# Antibody Fv design against a bacterial DUF4258 domain-containing protein

Target sequence: MGSPEYVLTQHAREVLEKRGIPLEWIERALAFPETVEKDRVDPSLEHRLVRIPERGKVLRVVVNPKPHPMRVVTVFLDQRVVL

Starting Fv, numbered sequentially along each chain: VH: QVQLVQSGAEVKKPGSSVKVSCKASGGTFSKYKISWVRQAPGQGLEWMGWIIASHGSINYAQKFQGRVIITADESSNTAYMELNSLKSEDTAVYYCAKAETLYDDSGYPPSGPALDIWGQGTMVTVSS VL: DIVLTQTPLSLPVSLGDQASISCRSSQSLDDEDGDTGLHWYLQKPGQSPKLLIYKASNRASGVPDRFSGSGSGTDFTLKISRVEAEDLGVYFCSQTVGYARYTFGAGTKLELK

The predicted pose of the binder on its target:
């Protein structure tokens, strides 16, 4: 089963490189999220969360799933969350 | 220095449509939340909706749902507002205005920023 | 939607007067970070609105210190310590707290007696 189709915003591309987040982790979160949360401010956005065993942390991917392809808005390792 | 420049005034007949453009220069268009706000002659400000082009996010005020279409073209740094089925009460100045997008590195801004830069306005007159 | 009620709707002044404009919200505008999503704009005759005060009390760039904003929760005030001719126009409060839906107060016209 392939990954969902997605594109990154310019911001997401910049922070992905800055934070050293491989695309494979983003694709994992998009395809097989452990938790999905609604964004508190923008109802078009949702947050897809997945554990990253390689780092012992949770990746949070902020995405708009309505467009085709989906748009990844930002991504970060969220140390506030334990799954 | 960020500027928002809007298309020129329009005179329209009832039942027709209008599409107003808003071109941004300076800054980073992908980070903008563009709102459309109108003002009928002698009246207050009325929010119509907003778009964040990079997110693909759009929201409309309930009053305009079904009549307004807000779009954006990132390649030309331009937002558009189209209002359909025009009536005489749609005669107003239509403004675009921007705020920076909400997200910081934590990903959870609690409230939205103010509209810090406004376009010059576009007068739309609807008359038979 | 969050309703903003401004008072007064018209405020006649003489130059040099202190002016005070109220904005009351139907719901709290405070957020969980302690910021307040209430902003003030001035629209001078024939011009676009311009941001004066953001987050209840912060002056925007280039705004003179005779302008001050205060308040939290549901009750907000804009004060002008000494009104000058360039301060005349319509003042609007606006909120950016509501879920994707922003609103404006009806406006307060500051005008000469």
């Amino acid at each position: 089963m392939g990954s969902p189709e997605y594109v990154l915003t310019q911001h997401a591309r910049e922070v992905l490189e800055k934070r050293g987040i491989p695309l494979e982790w983003i694709e994992r979160a998009l395809a097989f999220p452990e938790t999905v949360e609604k964004d508190r401010v923008d109802p078009s956005l949702e947050h897809r969360l997945v554990r990253i065993p390689e780092r012992g942390k949770v990746l949070r991917v902020v995405v708009n799933p309505k467009p085709h392809p989906m748009r990844v808005v930002t991504v970060f390792l969220d140390q506030r969350v334990v799954l | 220095q960020v500027q928002l420049v809007q298309s020129g005034a329009e005179v329209k007949k009832p039942g027709s449509s209008v599409k107003v453009s808003c071109k941004a220069s300076g800054g980073t268009f992908s980070k903008y939340k563009i709102s459309w706000v109108r003002q009928a002659p002698g009246q207050g400000l009325e929010w119509m909706g907003w778009i964040i082009a990079s997110h693909g996010s759009i929201n409309y005020a309930q009053k305009f749902q079904g009549r307004v279409i807000i779009t954006a073209d990132e390649s030309s740094n331009t937002a558009y507002m189209e209002l359909n089925s025009l009536k005489s009460e749609d005669t107003a100045v239509y403004y675009c205005a921007k705020a920076e997008t909400l997200y910081d590195d934590s990903g959870y801004p609690p409230s939205g920023p103010a509209l810090d830069i406004w376009g010059q306005g576009t007068m739309v007159t609807v008359s038979s | 939607d969050i309703v903003l009620t401004q008072t007064p709707l018209s405020l006649p002044v003489s130059l040099g007067d202190q002016a005070s404009i109220s904005c009351r919200s139907s719901q709290s505008l405070d957020d969980e970070d302690g910021d307040t999503g209430l902003h003030w704009y001035l629209q001078k005759p024939g011009q676009s609105p311009k941001l004066l005060i953001y987050k209840a009390s912060n002056r925007a760039s280039g705004v003179p210190d005779r302008f001050s904003g205060s308040g939290s929760g549901t009750d907000f005030t804009l004060k002008i310590s000494r009104v000058e001719a360039e301060d005349l126009g319509v003042y609007f409060c606006s909120q950016t707290v509501g879920y994707a839906r922003y609103t404006f107060g009806a406006g307060t016209k500051l005008e000469l007696k």

All structures and changes in binding described here were computed, not measured.

## Trial 1: heavy S to N at position 57 and N to S at position 59

The starting design, the first parent sequence, could not be placed reliably on the target, so these CDR-H2 residues had no assignable contacts. The variant's predicted affinity decreased. Its placement was also uncertain, leaving no structural explanation, and the mutations were dropped.

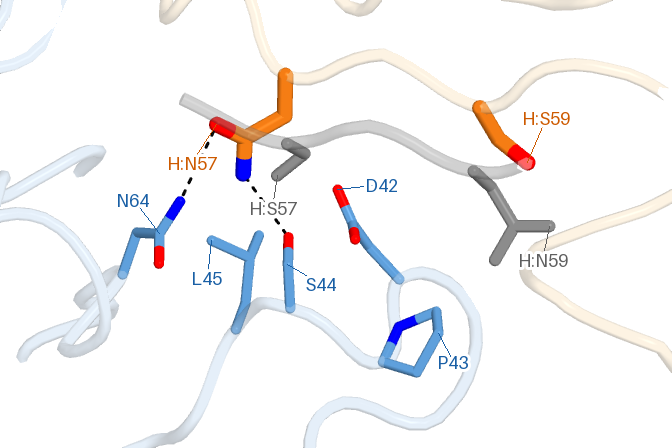
Heavy S to N at 57 and N to S at 59 near target D42, P43 and N64, with old side chains gray, new ones orange and target residues blue. Here and below, any dashes link polar atoms that lie close in one sampled model; a bond that most other predictions lack is treated as absent in the text.

## Trial 2: light Y to G at position 99

Light Y99, in CDR-L3, likewise had no known partner. With glycine there, predicted binding improved, and the variant became the parent sequence. A credible complex emerged, with G99 grazing target V41. Removing the ring may have let that target loop approach.

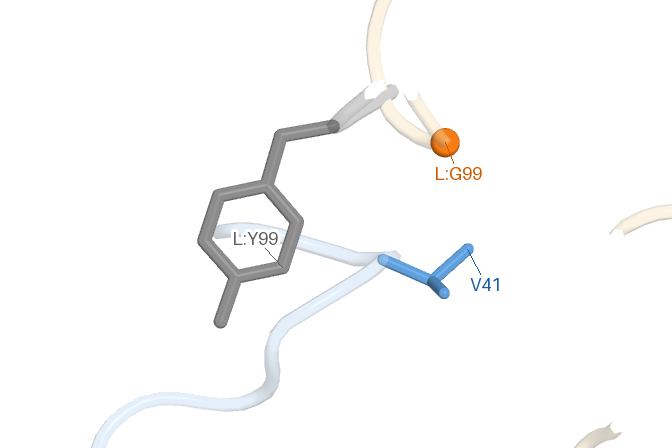
Light Y to G at 99 beside target V41.

## Trial 3: heavy F to L at position 29 and K to R at position 33

In CDR-H1, F29 made no consistent contact and K33 brushed target V41. Together, the mutations were predicted to help binding, and both were carried forward. L29 and R33 behaved like their predecessors, while heavy W50 lost its packing against target P43. These contacts did not explain the gain.

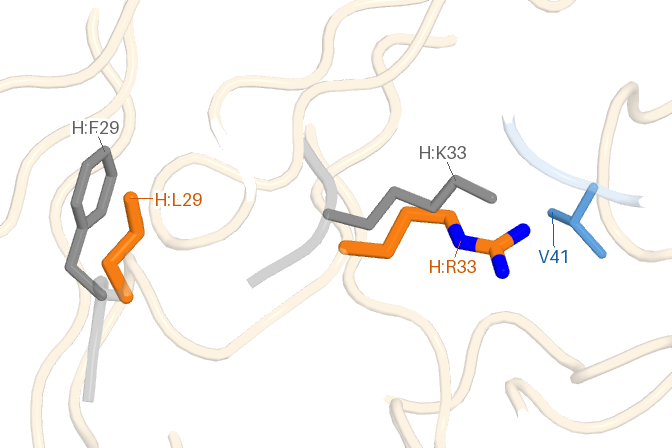
Heavy F to L at 29 and K to R at 33, with target V41.

## Trial 4: heavy R to E at position 33 and T to I at position 101

Heavy R33 lightly touched target V41, and T101 in CDR-H3 had no stable partner. The variant's predicted affinity decreased sharply, and it was discarded. No reliable complex remained. E33 may have been repelled by acidic target residues flanking V41, or branched I101 may have disturbed CDR-H3.

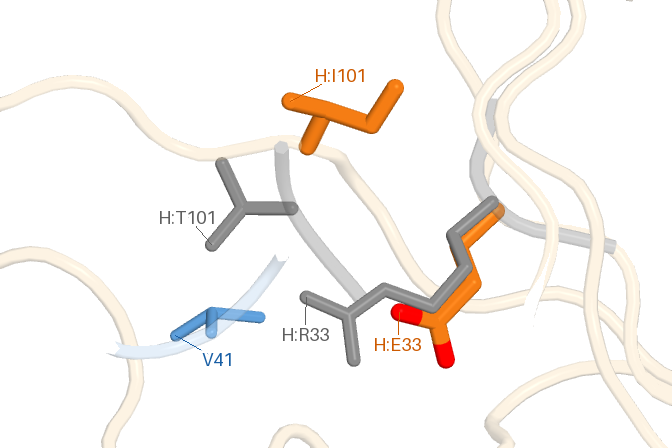
Heavy R to E at 33 and T to I at 101, with target V41.

## Trial 5: heavy H to E at position 55 and light A to Y at position 100

Heavy H55 in CDR-H2 packed against target V73 and made a backbone hydrogen bond to N64. Light A100 in CDR-L3 grazed target V41. With both mutations, predicted binding suffered, and the parent sequence stood. E55 kept the histidine's contacts but lay near target D42, so charge repulsion may have outweighed the new packing of light Y100 against target V41 and P43.

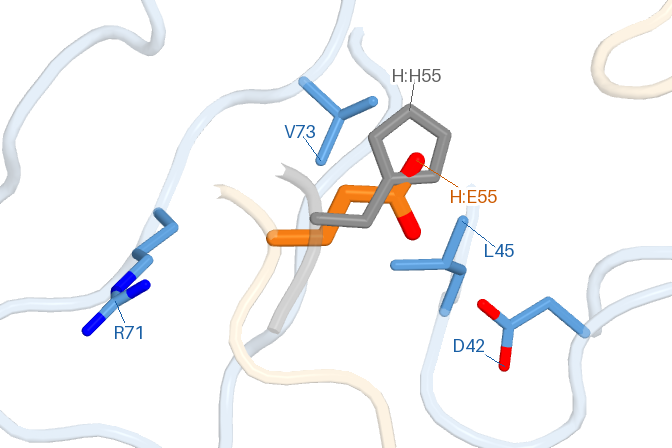
Heavy H to E at 55 near target D42, L45, R71 and V73.

## Trial 6: heavy Y to S at position 103 and S to G at position 111

In CDR-H3, Y103 rested against target H11, V73 and T74, while S111 skimmed R40. The pair was predicted to hurt binding badly and was dropped. The model no longer settled on a complex. Losing the ring's broad packing surface was a likely cause, although glycine might also have loosened the loop.

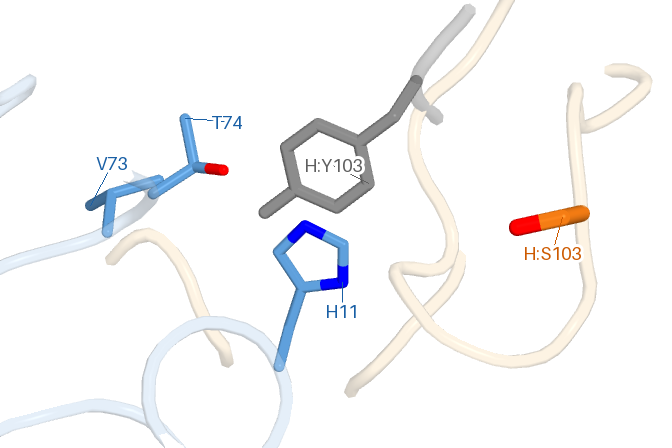
Heavy Y to S at 103 with target H11, V73 and T74.

## Trial 7: light G to D at position 98 and A to S at position 100

Both CDR-L3 residues grazed target V41, and G98 also reached R40. The variant's predicted affinity was roughly maintained, and the parent sequence was kept. Contacts stayed faint, with no salt bridge from D98 to target R40, suggesting that these positions lay at the interface's edge.

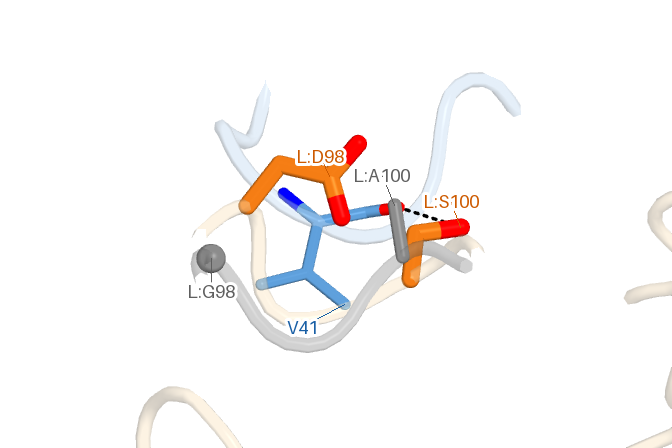
Light G to D at 98 and A to S at 100 near target V41.

## Trial 8: heavy P to G at position 110 and G to I at position 112

Neither CDR-H3 residue touched the target consistently. With the two mutations, predicted binding improved, making this the parent sequence. G110 brushed target V41 and I112 packed against it. Isoleucine plausibly covered the hydrophobic valine, while glycine may have freed the loop to fit around it.

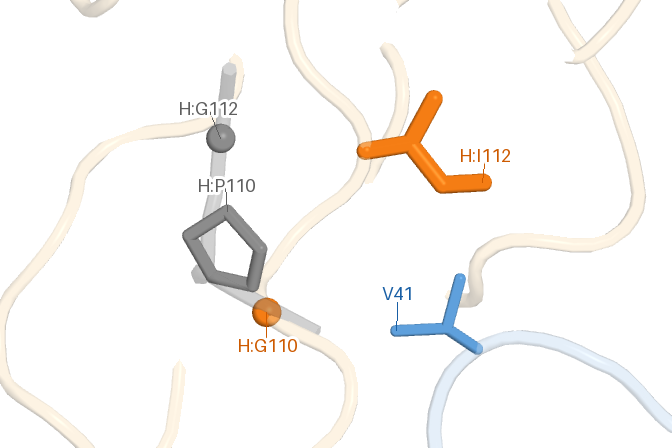
Heavy P to G at 110 and G to I at 112 beside target V41.

## Trial 9: heavy Y to D at position 103 and S to T at position 111

Heavy Y103 now lay against target V73 and T74, and S111 grazed V41. These mutations were predicted to hurt binding severely and were not kept. The complex again became uncertain. A small, charged aspartate probably could not replace the ring's packing, though position 111 had changed too.

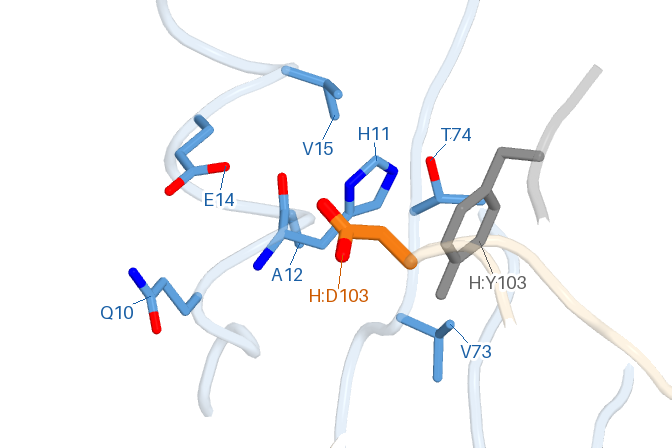
Heavy Y to D at 103 near target H11, V73 and T74.

## Trial 10: heavy R to V at position 33 and I to W at position 112

Heavy R33 made only slight contact with target V41, while I112 packed against it. The variant's predicted affinity increased greatly, and it became the parent sequence.

V33 had no regular partner, but W112 covered target V41 and D42. Elsewhere in CDR-H3, Y103 traded packing on target T74 for V62, D104 gained a backbone hydrogen bond to T74, and D105 packed against helical V15. The larger ring, perhaps given room by the smaller valine, seemed to reseat the loop, but neither mutation was tested alone.

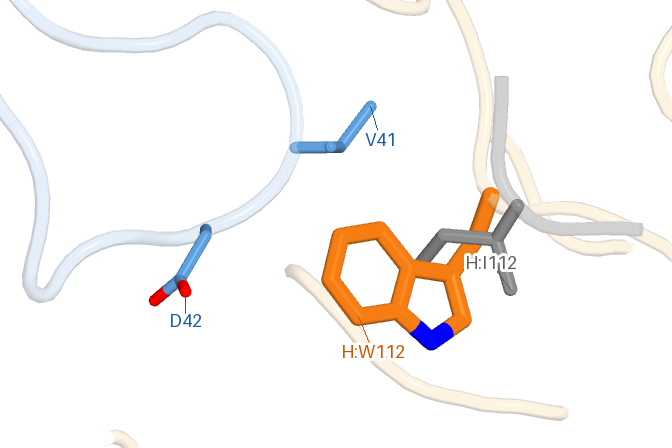
Heavy I to W at 112 with target V41 and D42.

## Trial 11: heavy W to N at position 50 and D to T at position 105

W50 in CDR-H2 packed against target D42. D105 in CDR-H3 lay against target V15 and formed salt bridges with K18 and R19. On replacing both, predicted binding suffered, so neither mutation was retained.

Both new residues lost steady contact, and heavy D104 lost its bond to target T74. Heavy N59 gained contacts with target D42 and P43, and heavy Y103 with T74, but these apparently could not offset the missing ring and charge pairing.

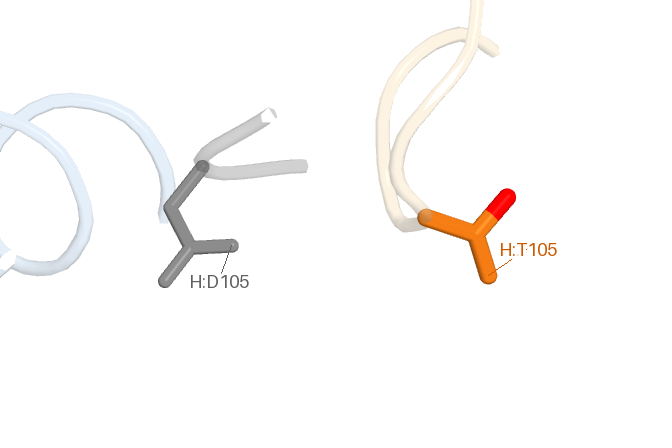
Heavy D to T at 105, with no target residue close enough to draw.

## Trial 12: heavy S to Q at position 54 and Y to E at position 108

S54 in CDR-H2 made a backbone hydrogen bond to target R71. Y108 in CDR-H3 made one to target R40 and packed against R40, H47, R60 and F76. The mutations were predicted to hurt binding greatly and were dropped.

Q54 kept its bond and added packing on target T9, but E108 merely grazed R80. Heavy Y103, D104 and D105 lost their respective contacts with target V62, T74 and V15. Despite its basic residues, this patch seemed to prefer a ring to an acid, although Q54 may have shared the blame.

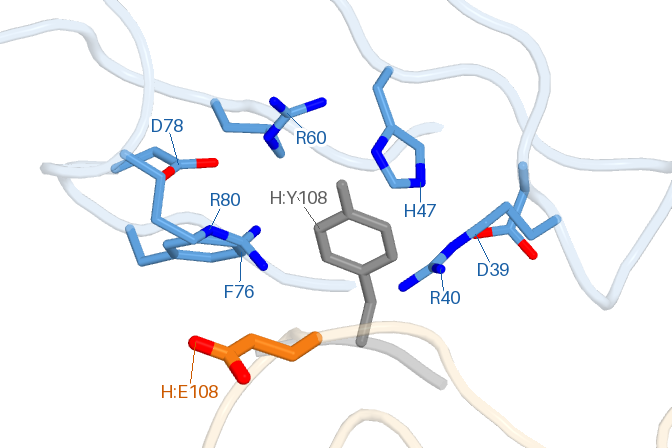
Heavy Y to E at 108 among target R40, H47, R60, F76 and R80.

## Trial 13: heavy P to K at position 109 and light D to R at position 33

Heavy P109 in CDR-H3 packed against target V41 and made a backbone hydrogen bond to R40. Light D33 in CDR-L1 formed a salt bridge with that arginine. The variant's predicted affinity decreased steeply, leaving the parent sequence unchanged.

K109 lost the proline's contacts, and light R33 faced the positive charges of target R40 and R80. Heavy residues 102 to 105 also rearranged their contacts. Repulsion and the loss of proline's rigidity could both have contributed.

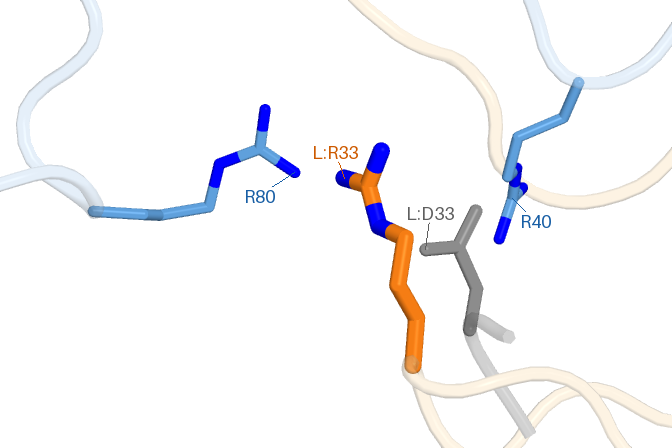
Light D to R at 33 near target R40 and R80.

## Trial 14: heavy G to P at position 110

Heavy G110 only skimmed target R40 and V41. With the original proline restored, predicted binding suffered greatly, and glycine was kept. P110 still grazed V41, but the CDR-H3 contacts with target V62, T74 and V15 gained in trial 10 disappeared, while heavy Y103 and Y108 picked up packing on T74 and R80, respectively. This single mutation suggested that glycine mattered by permitting the loop's shape.

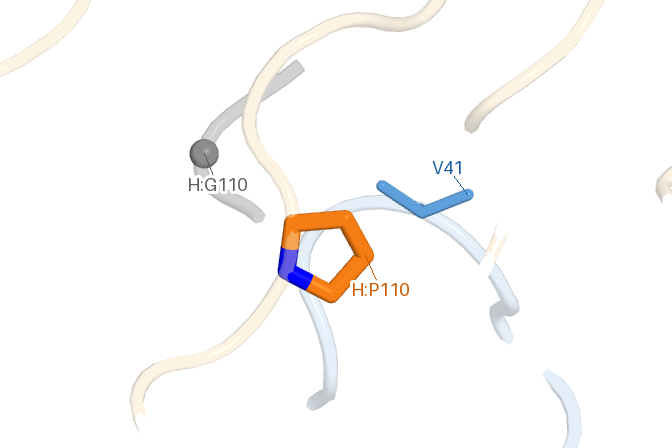
Heavy G to P at 110 beside target V41.

## Trial 15: heavy S to E at position 54

Heavy S54 contributed its backbone hydrogen bond to target R71. Glutamate was predicted to hurt binding substantially and was not adopted. Like glutamine earlier, it preserved the bond and reached target T9, so the contacts did not explain the loss. A longer side chain may have fitted poorly.

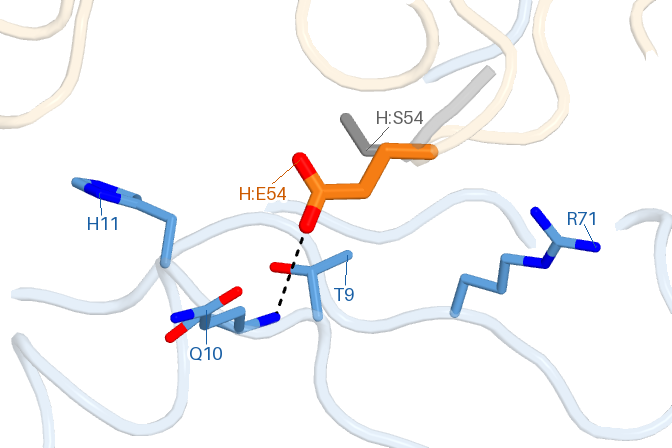
Heavy S to E at 54 near target T9, Q10, H11 and R71.

## Trial 16: heavy G to F at position 56 and Y to R at position 103

G56 in CDR-H2 made a backbone hydrogen bond to target N64. Heavy Y103 packed against target D39, L45, V62 and V73, with a hydrogen bond to D39 and a backbone one to H11. The variant's predicted affinity decreased sharply, and it was discarded.

F56 kept its bond and packed against target R71, while R103 made only a salt bridge to D39. Heavy A53, D104 and D105 lost contacts as well. One charge pair probably could not replace a ring on this largely hydrophobic patch, though F56 may also have interfered.

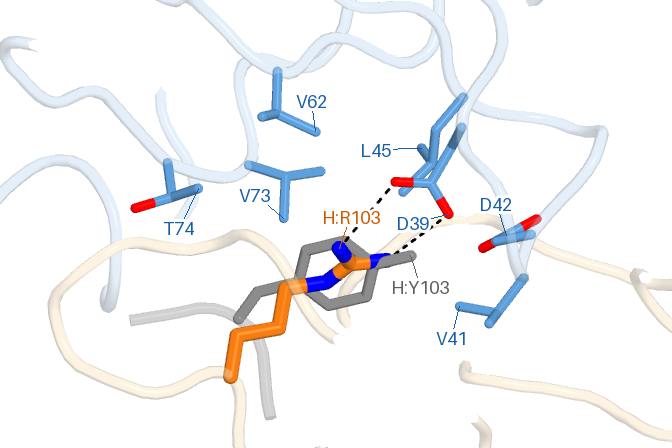
Heavy Y to R at 103 with target D39, L45, V62 and V73.

## Trial 17: heavy S to A at position 54 and G to N at position 110

Heavy S54 bonded through the backbone to target R71, and G110 brushed R40 and V41. With these mutations, predicted binding suffered greatly, and both were dropped. A54 kept its bond, but N110 lost contact. Heavy Y108 lost its backbone hydrogen bond to target R40, while heavy D105 gained one to R19. The loop may again have needed glycine, although serine's missing hydroxyl could also have mattered.

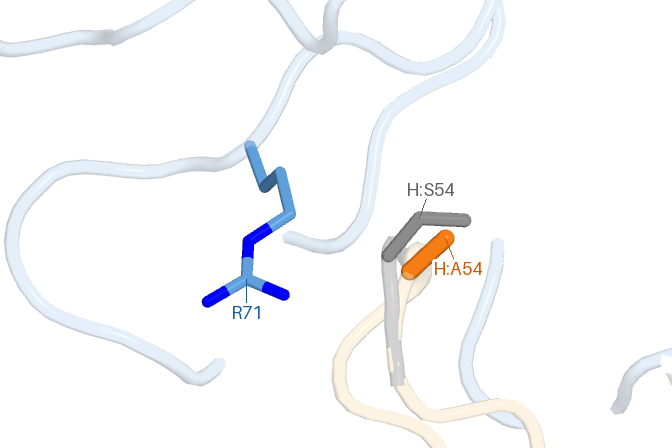
Heavy S to A at 54 beside target R71.

## The best design

The trial 10 variant was best overall, with a confidently modelled interface and far better predicted binding than the start. It carried light Y to G at position 99 and, in the heavy chain, F to L at 29, K to V at 33, P to G at 110 and G to W at 112.

Final sequence: VH: QVQLVQSGAEVKKPGSSVKVSCKASGGTLSKYVISWVRQAPGQGLEWMGWIIASHGSINYAQKFQGRVIITADESSNTAYMELNSLKSEDTAVYYCAKAETLYDDSGYPGSWPALDIWGQGTMVTVSS VL: DIVLTQTPLSLPVSLGDQASISCRSSQSLDDEDGDTGLHWYLQKPGQSPKLLIYKASNRASGVPDRFSGSGSGTDFTLKISRVEAEDLGVYFCSQTVGGARYTFGAGTKLELK

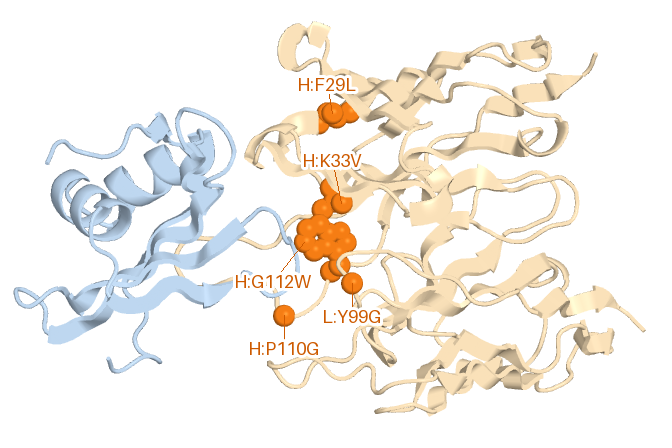
The whole final complex, with the target pale blue, the binder pale orange and side chains that differ from the start as orange spheres.

## What the predictions favored

The predictions favored three aromatic residues in CDR-H3: Y103 on target L45, V62 and V73, Y108 against R40, H47, R60 and F76, and W112 over V41 and D42. Heavy P109 and G110 appeared to shape that loop, and glycine at light 99 seemed to make room for the target.

Acidic side chains suited the target's basic residues, with heavy D105 meeting K18 and R19, and light E32 and D33 meeting R40. CDR-H2 supplied backbone hydrogen bonds to target N64 and R71 from residues 53 to 56, while W50 and S57 engaged D42.

The predictions disfavored replacing heavy S54 or G110, each shown by a single mutation. Paired mutations argued, less directly, against removing the rings at heavy 103 and 108, putting an acid at heavy 55 near target D42, or placing positive charge near target R40.